# Greasy Patch, Charged Rim: Fitting a Nanobody to a YlxP-like Protein

The target is a YlxP-like protein from the bacterium *Thermosipho*, and the binder is a nanobody. The site poses a mixed chemical problem. Oily side chains from a helix and nearby loops form a patch that water would rather not touch, while arginines and acidic residues crowd around it. A binder has to cover the grease without stranding a charge or leaving a polar group unpaired.

Every structure and every verdict on binding below was computed; nothing was measured.

Target sequence: MPVSFLEVDIRLFGVFSLKEKRSIVKRLLNDIRKKYNVSIIEYENQNSKELMTIGISFVSLNKSSAFRTQESIIEYLERNFSVENVYKEVYD

Starting nanobody: QVQLVESGGGLVQPGRSLRLSCAASGYAVSEWLTAWYRQAPGKQRELVASINAIGLIYYADSVKGRFTISRDNGKNTVYLQMNSLKPEDTAVYYCNVGRGKYWGQGTQVTVSS

Co-folded model of the target and the binder:
Amino acid sequence: MPVSFLEVDIRLFGVFSLKEKRSIVKRLLNDIRKKYNVSIIEYENQNSKELMTIGISFVSLNKSSAFRTQESIIEYLERNFSVENVYKEVYD
Amino acid sequence: QVQLVESGGGLVQPGRSLRLSCAASGYAVSEWLTAWYRQAPGKQRELVASINAIGLIYYADSVKGRFTISRDNGKNTVYLQMNSLKPEDTAVYYCNVGRGKYWGQGTQVTVSS
């Protein structure tokens, strides 16, 4: 049973308070949870207005479906945000 | 197939308002970042405003407080409300989707007395 881990760094622009940043993070986490069956948190940079680091994990039936779901999530983030870095792993 | 159709441009006097529309087909505006860019004669194209799937909005400093981006998911359309227009806002305005992936044809905005 493959287990996936993603760590995604997203650059934010025009965010002037931590309250606004945290609201953005909350909306993103909720949006991803609705679209995908995953565990997701803000992993690092909680006190930055300019950067959020999102950690995502999920199980899959096989490696092929794991890679497809990873690519789907990454592509969704890339078309909506300025993604600076992506780390991905599959643990089998 | 993705298509973007801009409308709402025209000639207006300084201080007046226009609303631009970007009617989209082949994708859902609720799922993709949509941006307005503008290009004045002899200048490089610049980002004016954007809205993404989670409703995160960006404005360029030159338009902040005067322009408002919004979307109507039911009509699959993104709007740019441009208030307090200045001659410096004169440009061709382009709708863009997917952080540069798809472009509309552009609509001319001219602010002149």

Residues are numbered sequentially along each chain. Each round edits the current lead, which changes only when a variant is predicted to do better.

## Round 1: I54V and L56D

Applied to this binder, I54V and L56D together are predicted to be strongly detrimental to binding the target. In the lead, I54 in CDR2 lay against the target's R27, L28, D31 and F81, and its backbone hydrogen-bonded to R27. Nearby, L56 covered the target's I24. The model found no clear placement for the variant. A likely factor is D56, which puts a charge where an oily side chain had met oily I24, though the pair can't be separated. The lead stayed unchanged.

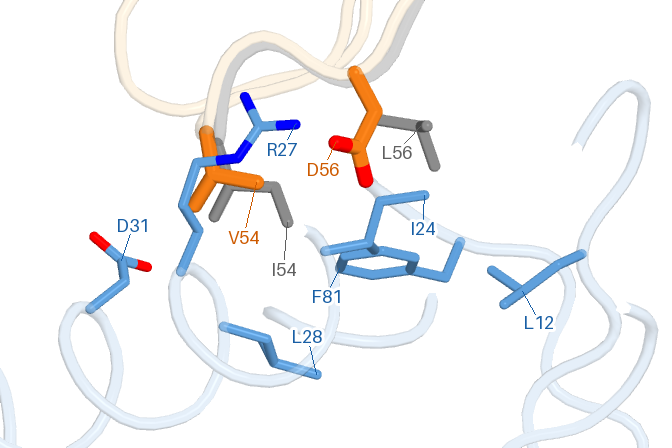
I54V and L56D laid onto the earlier design's pose, with the old side chains in gray, the new ones in orange and target residues including I24, R27 and F81 in blue. In every panel, a dashed line is a polar contact in that particular model; some don't hold up in repeat predictions, and the text doesn't count them.

## Round 2: W32Y and Y58G

The variant with W32Y and Y58G, modelled in complex with the target, is seemingly a weaker binder. W32 in CDR1 packed against the target's R79, and Y32 still did. Position 58 in CDR2 had no lasting contact before or after. Tyrosine's smaller ring may cover R79 less well, but the contacts don't settle which edit mattered. Neither was kept.

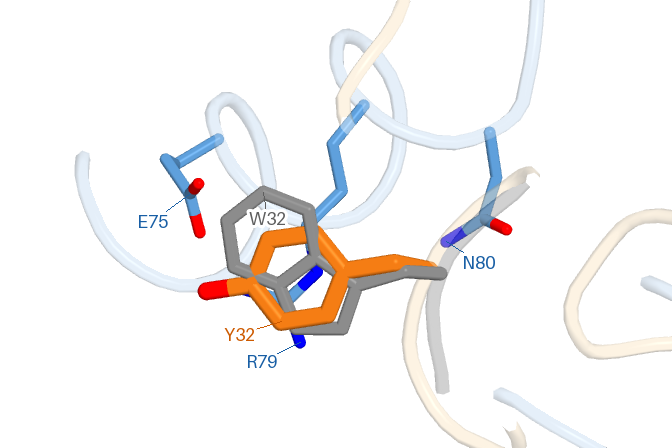
W32Y beside the target's E75, R79 and N80.

## Round 3: L33V

What L33V does to binding, by prediction, is weaken it. In CDR1, V33 kept all of L33's contacts: backbone hydrogen bonds to the target's R79 and N80, and packing on N80. The changes came next door. The binder's E31 lost its salt bridge and backbone hydrogen bond to R79, while the binder's K101 moved against that same arginine. Two positive charges side by side probably cost something. L33 stayed.

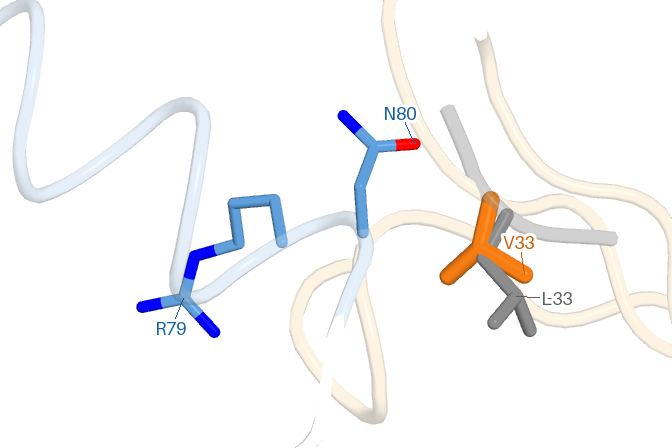
L33V beside the target's R79 and N80.

## Round 4: L33E, N52F and G55E

L33E, N52F and G55E, within the binding region of the binder, are together predicted to disfavor binding to the target by a wide margin. The lead's N52, in CDR2, used its side chain to hydrogen-bond to the backbone of the target's N80. G55 only grazed R27. The variant had no reliable pose. Phenylalanine can't replace the hydrogen bond from N52's amide, which may have hurt, but three edits at once leave the blame unassigned. None was carried forward.

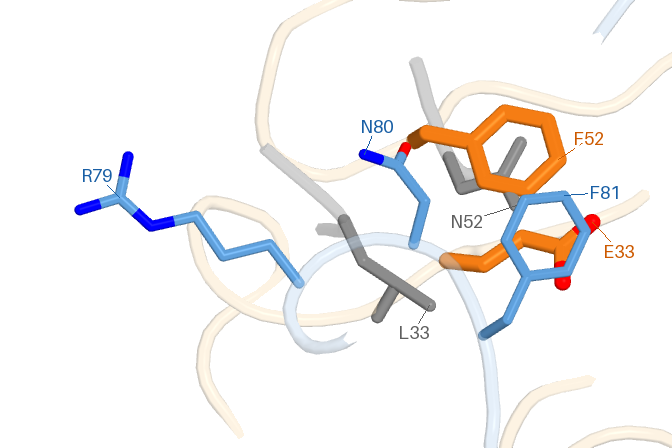
N52F and L33E near the target's R79, N80 and F81.

## Round 5: L33H and R99Y

Applied to this binder, L33H and R99Y together are predicted to be about neutral for binding the target. H33 repeated L33's contacts. In CDR3, R99 had packed on the target's R79, F81 and S82, with a side-chain hydrogen bond to the backbone of F81. Y99 lost that bond but packed on N80 as well as the other three. The aromatic ring's packing may have offset the lost bond. The lead stayed as it was.

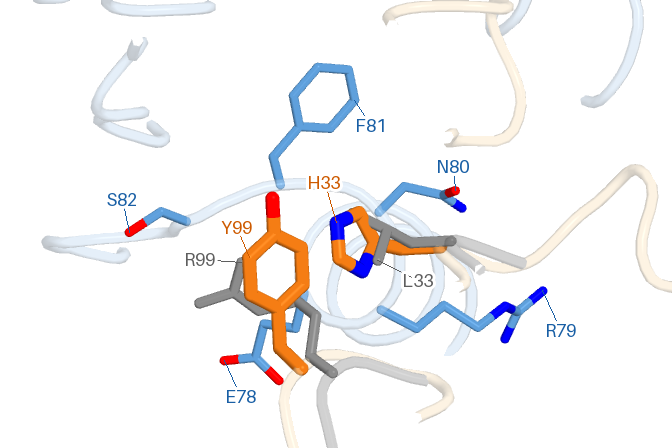
R99Y and L33H near the target's E78, R79, N80, F81 and S82.

## Round 6: L56Y

The L56Y variant, modelled in complex with the target, is seemingly a stronger binder. L56 had touched only the target's I24. Y56 packed on L12, I24 and F81, and its side chain hydrogen-bonded to the backbone of F13. Tyrosine plausibly suits this spot because its ring can cover oily neighbors while its hydroxyl satisfies a polar group. L56Y joined the current lead.

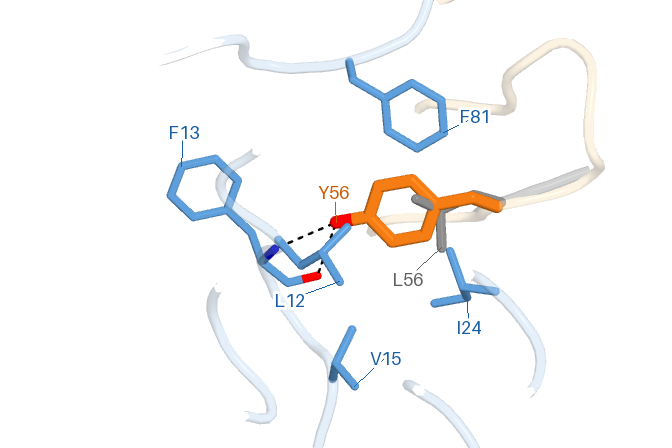
L56Y among the target's L12, F13, V15, I24 and F81.

## Round 7: Y58W

What Y58W does to binding, by prediction, is weaken it. In the new lead, Y58 packed on the target's F13 and G14. W58 kept F13 but lost G14. Tryptophan's extra bulk may fit less easily here. Y58 stayed.

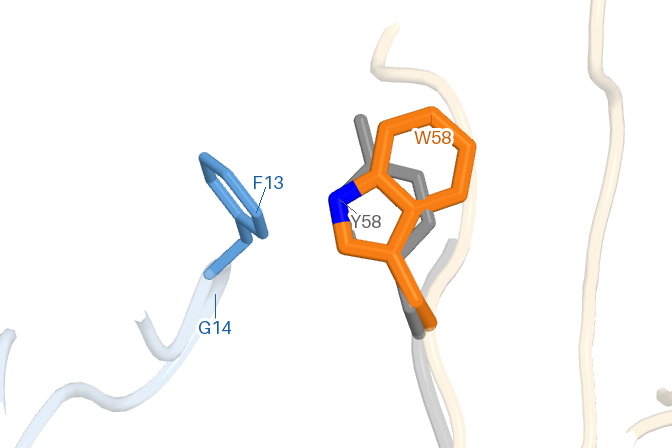
Y58W beside the target's F13 and G14.

## Round 8: L33K

L33K, within the binding region of the binder, is predicted to disfavor binding to the target strongly. K33 kept the backbone hydrogen bonds to the target's R79 and N80 but not the packing on N80. The binder's R99 also lost its contacts with R79 and F81. A new positive charge close to the target's R79 is the likely problem. L33 stayed.

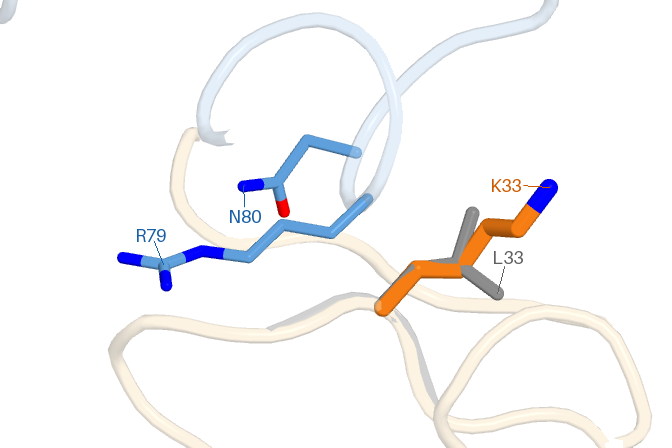
L33K beside the target's R79 and N80.

## Round 9: A53S and I54E

Applied to this binder, A53S and I54E together are predicted to be strongly detrimental to binding the target. A53 packed on the target's Y76 and made a backbone hydrogen bond to N80. I54 now reached I24 as well as R27, L28, D31 and F81. With both edits, the modelling gave no trustworthy arrangement. A charged glutamate probably sits poorly among I24, L28 and F81, though the share due to A53S is unknown. Both edits were dropped.

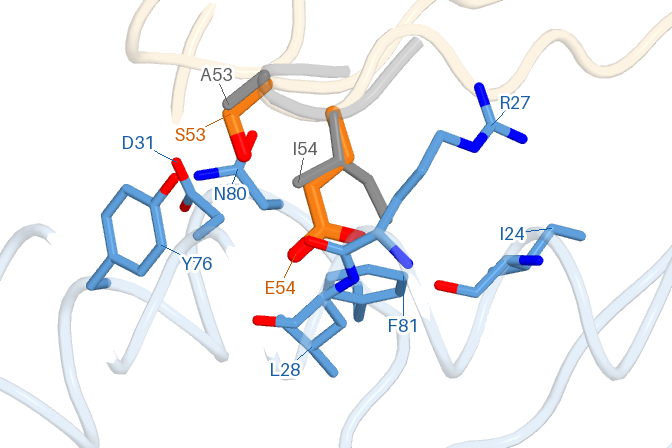
I54E and A53S laid onto the earlier design's pose, near target residues including I24, R27, D31, Y76 and N80.

## Round 10: E31R and K101L

The variant with E31R and K101L, modelled in complex with the target, is seemingly a stronger binder. E31 had a salt bridge with the target's R79 and backbone hydrogen bonds to R79 and N80; R31 kept only the bond to N80. K101 had no lasting contact, whereas L101 packed on R79, and the backbone of the binder's G98 gained a hydrogen bond to R79. Uncharged leucine can probably approach an arginine more easily than lysine can. The two edits weren't separated, and both were carried forward.

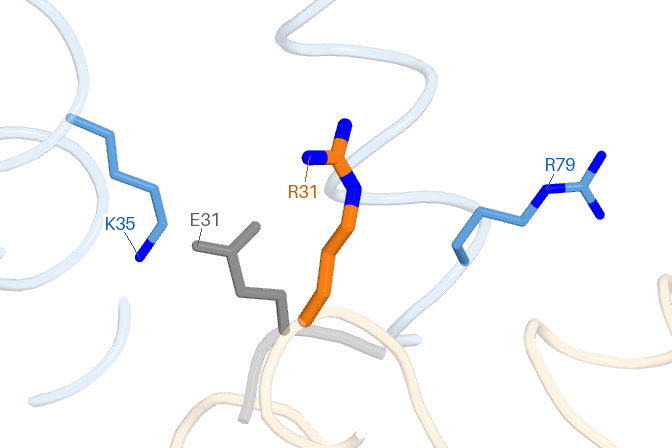
E31R near the target's K35 and R79.

## Round 11: R31Y, Y56F and R99K

What R31Y, Y56F and R99K together do to binding, by prediction, is weaken it greatly. Y31 swapped a backbone hydrogen bond to the target's N80 for packing on K35. F56 touched I24 and R27 but lost L12, F81 and the hydrogen bond to F13's backbone. K99 kept only S82 of R99's contacts. Phenylalanine has no hydroxyl to make tyrosine's bond, but this trio can't show how much that mattered. The lead kept all three original residues.

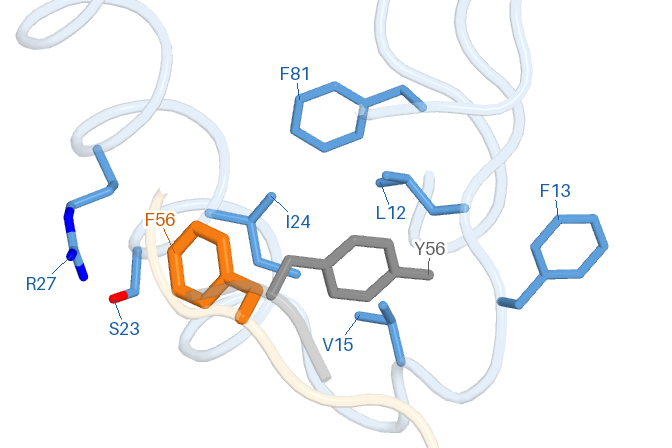
Y56F, from the triple edit, near target residues including L12, F13, I24, R27 and F81.

## Round 12: Y56F

Y56F, within the binding region of the binder, is predicted to disfavor binding to the target. Tested alone, F56 packed on the target's V15 and I24, losing L12, F81 and the hydrogen bond to F13's backbone. The ring remained, so the missing hydroxyl is the likely cause. The loss was plain but smaller than the trio's, which suggests that R31Y, R99K or both added to the earlier damage. Y56 stayed.

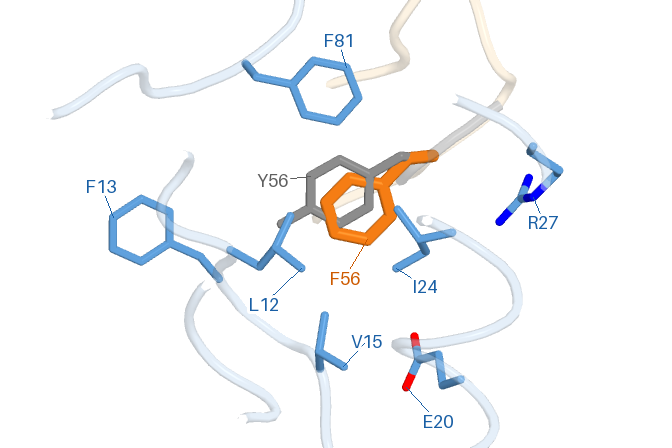
Y56F alone, near target residues including L12, F13, V15, I24 and F81.

## Round 13: R31K, L33E and G55S

Applied to this binder, R31K, L33E and G55S together are predicted to be beneficial for binding the target. K31 kept the backbone hydrogen bond to the target's N80. E33 kept its backbone bonds to R79 and N80 but lost the packing on N80. S55 lost G55's backbone bond to R27. Elsewhere, the binder's R99 gained packing on N80, while A53 lost Y76 and R99 lost a bond to E78's backbone. These contacts don't explain the gain, and no single edit can claim it. All three entered the lead.

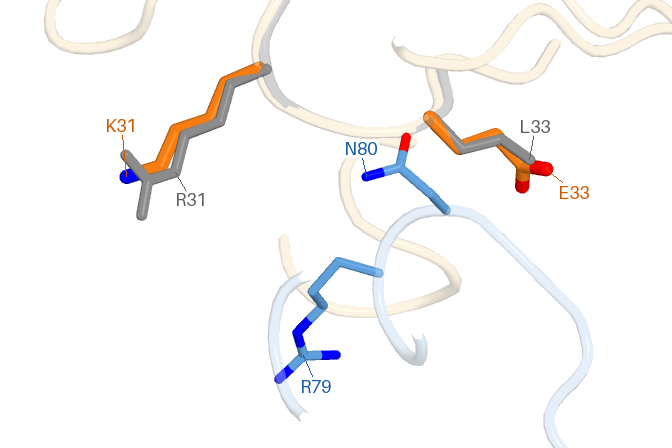
L33E and R31K beside the target's R79 and N80.

## Round 14: N52M

The N52M variant, modelled in complex with the target, is seemingly a much weaker binder. N52 packed on the target's N80 and hydrogen-bonded to its backbone through the side chain. With M52, no dependable pose emerged. Methionine is about as long but lacks the amide, so the lost hydrogen bond is the likely reason. N52 stayed.

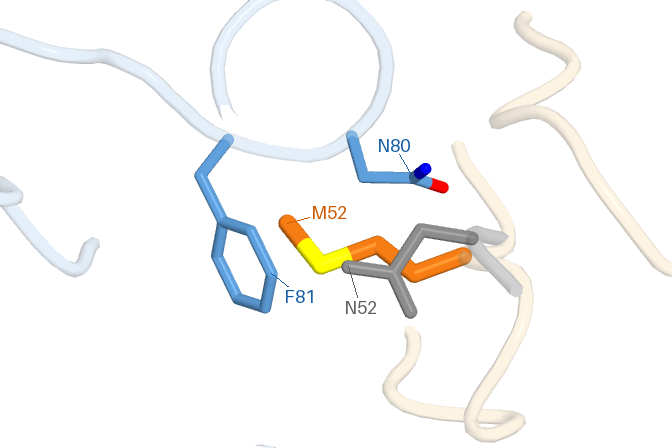
N52M laid onto the earlier design's pose, near the target's N80 and F81.

## Round 15: A53L, I54V and Y56F

What A53L, I54V and Y56F together do to binding, by prediction, is weaken it greatly. L53 gained packing on the target's Y76 and N80. V54 kept R27 and D31 but lost I24, L28 and F81, and F56 again lacked the bond to F13's backbone. Valine is smaller than isoleucine and probably fills the oily patch less well, though the three effects remain mixed. None was kept.

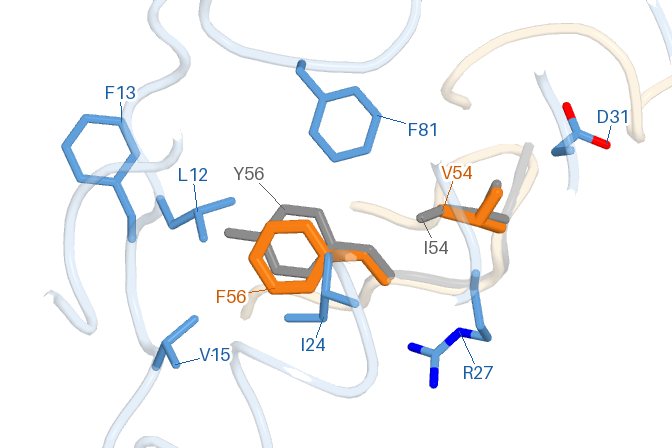
I54V and Y56F near target residues including L12, F13, I24, R27, D31 and F81.

## Round 16: E33Q

E33Q, within the binding region of the binder, is predicted to have a roughly neutral influence on binding to the target. Q33 kept the backbone hydrogen bonds to the target's R79 and N80, and the binder's R99 regained a bond to E78's backbone. Glutamine is close to glutamate in size but uncharged, so the charge at 33 seems to matter little. The lead kept E33.

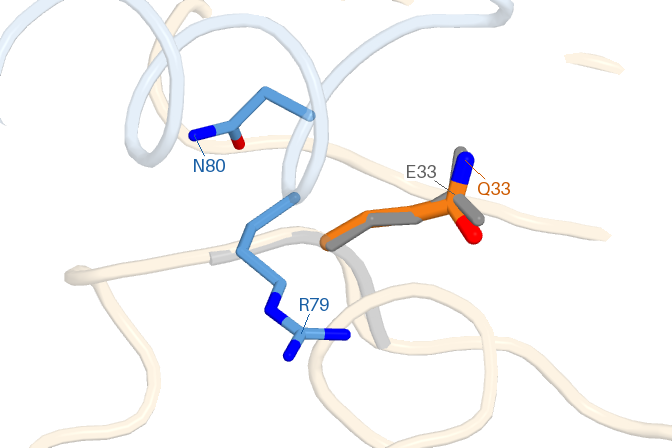
E33Q beside the target's R79 and N80.

## Round 17: Y56A

Applied to this binder, Y56A is predicted to be strongly detrimental to binding the target. Y56 still packed on the target's L12, I24 and F81 and bonded to F13's backbone. With A56, the model no longer placed the binder with any confidence. Alanine has neither ring nor hydroxyl, so it probably gives up both contributions. Y56 stayed.

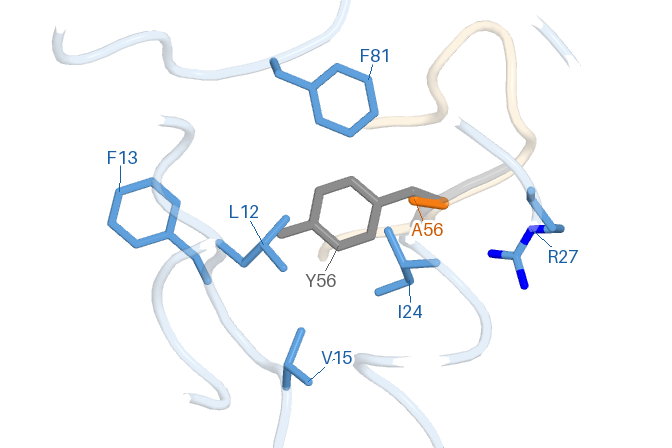
Y56A laid onto the earlier design's pose, near target residues including L12, F13, I24 and F81.

## The final design

The best design is the lead from round 13, carrying E31K, L33E, G55S, L56Y and K101L relative to the start. It is predicted to bind far better than the starting nanobody.

Final nanobody: QVQLVESGGGLVQPGRSLRLSCAASGYAVSKWETAWYRQAPGKQRELVASINAISYIYYADSVKGRFTISRDNGKNTVYLQMNSLKPEDTAVYYCNVGRGLYWGQGTQVTVSS

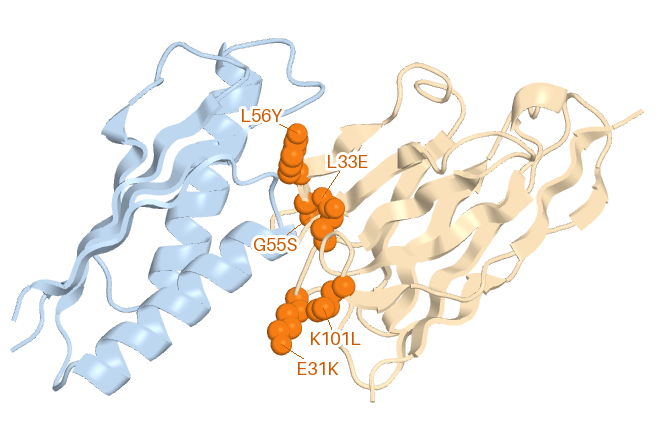
The whole final complex, with the target in pale blue, the binder in pale orange and the side chains that differ from the start as orange spheres.

## What this target wants from a binder

The predictions favor a tyrosine at 56 most clearly. It needs both a ring for the target's L12, I24 and F81 and a hydroxyl for F13's backbone: phenylalanine lost ground, alanine lost far more, and aspartate appeared only in a failed pair. N52 also looks essential, as a side chain that can hydrogen-bond to N80's backbone; methionine failed alone.

At 54, a full-sized oily side chain is the best guess. Valine and glutamate both fared badly there, but always alongside other edits. Y58 is favored over tryptophan, while the cases for W32 and A53 rest on mixed edits.

Position 33 works largely through its backbone. Glutamate and glutamine are predicted to serve equally well, valine less well, and lysine is the one to avoid, probably because the target's R79 is close by. Position 31 also contributes through its backbone, and leads have carried glutamate, arginine and lysine there. L101 looks promising against R79, though it was tested only with E31R. R99 is a reasonable choice; tyrosine held level when paired with L33H, and lysine appeared only in a losing trio. Serine at 55 came in with a winning set, so its own value remains open.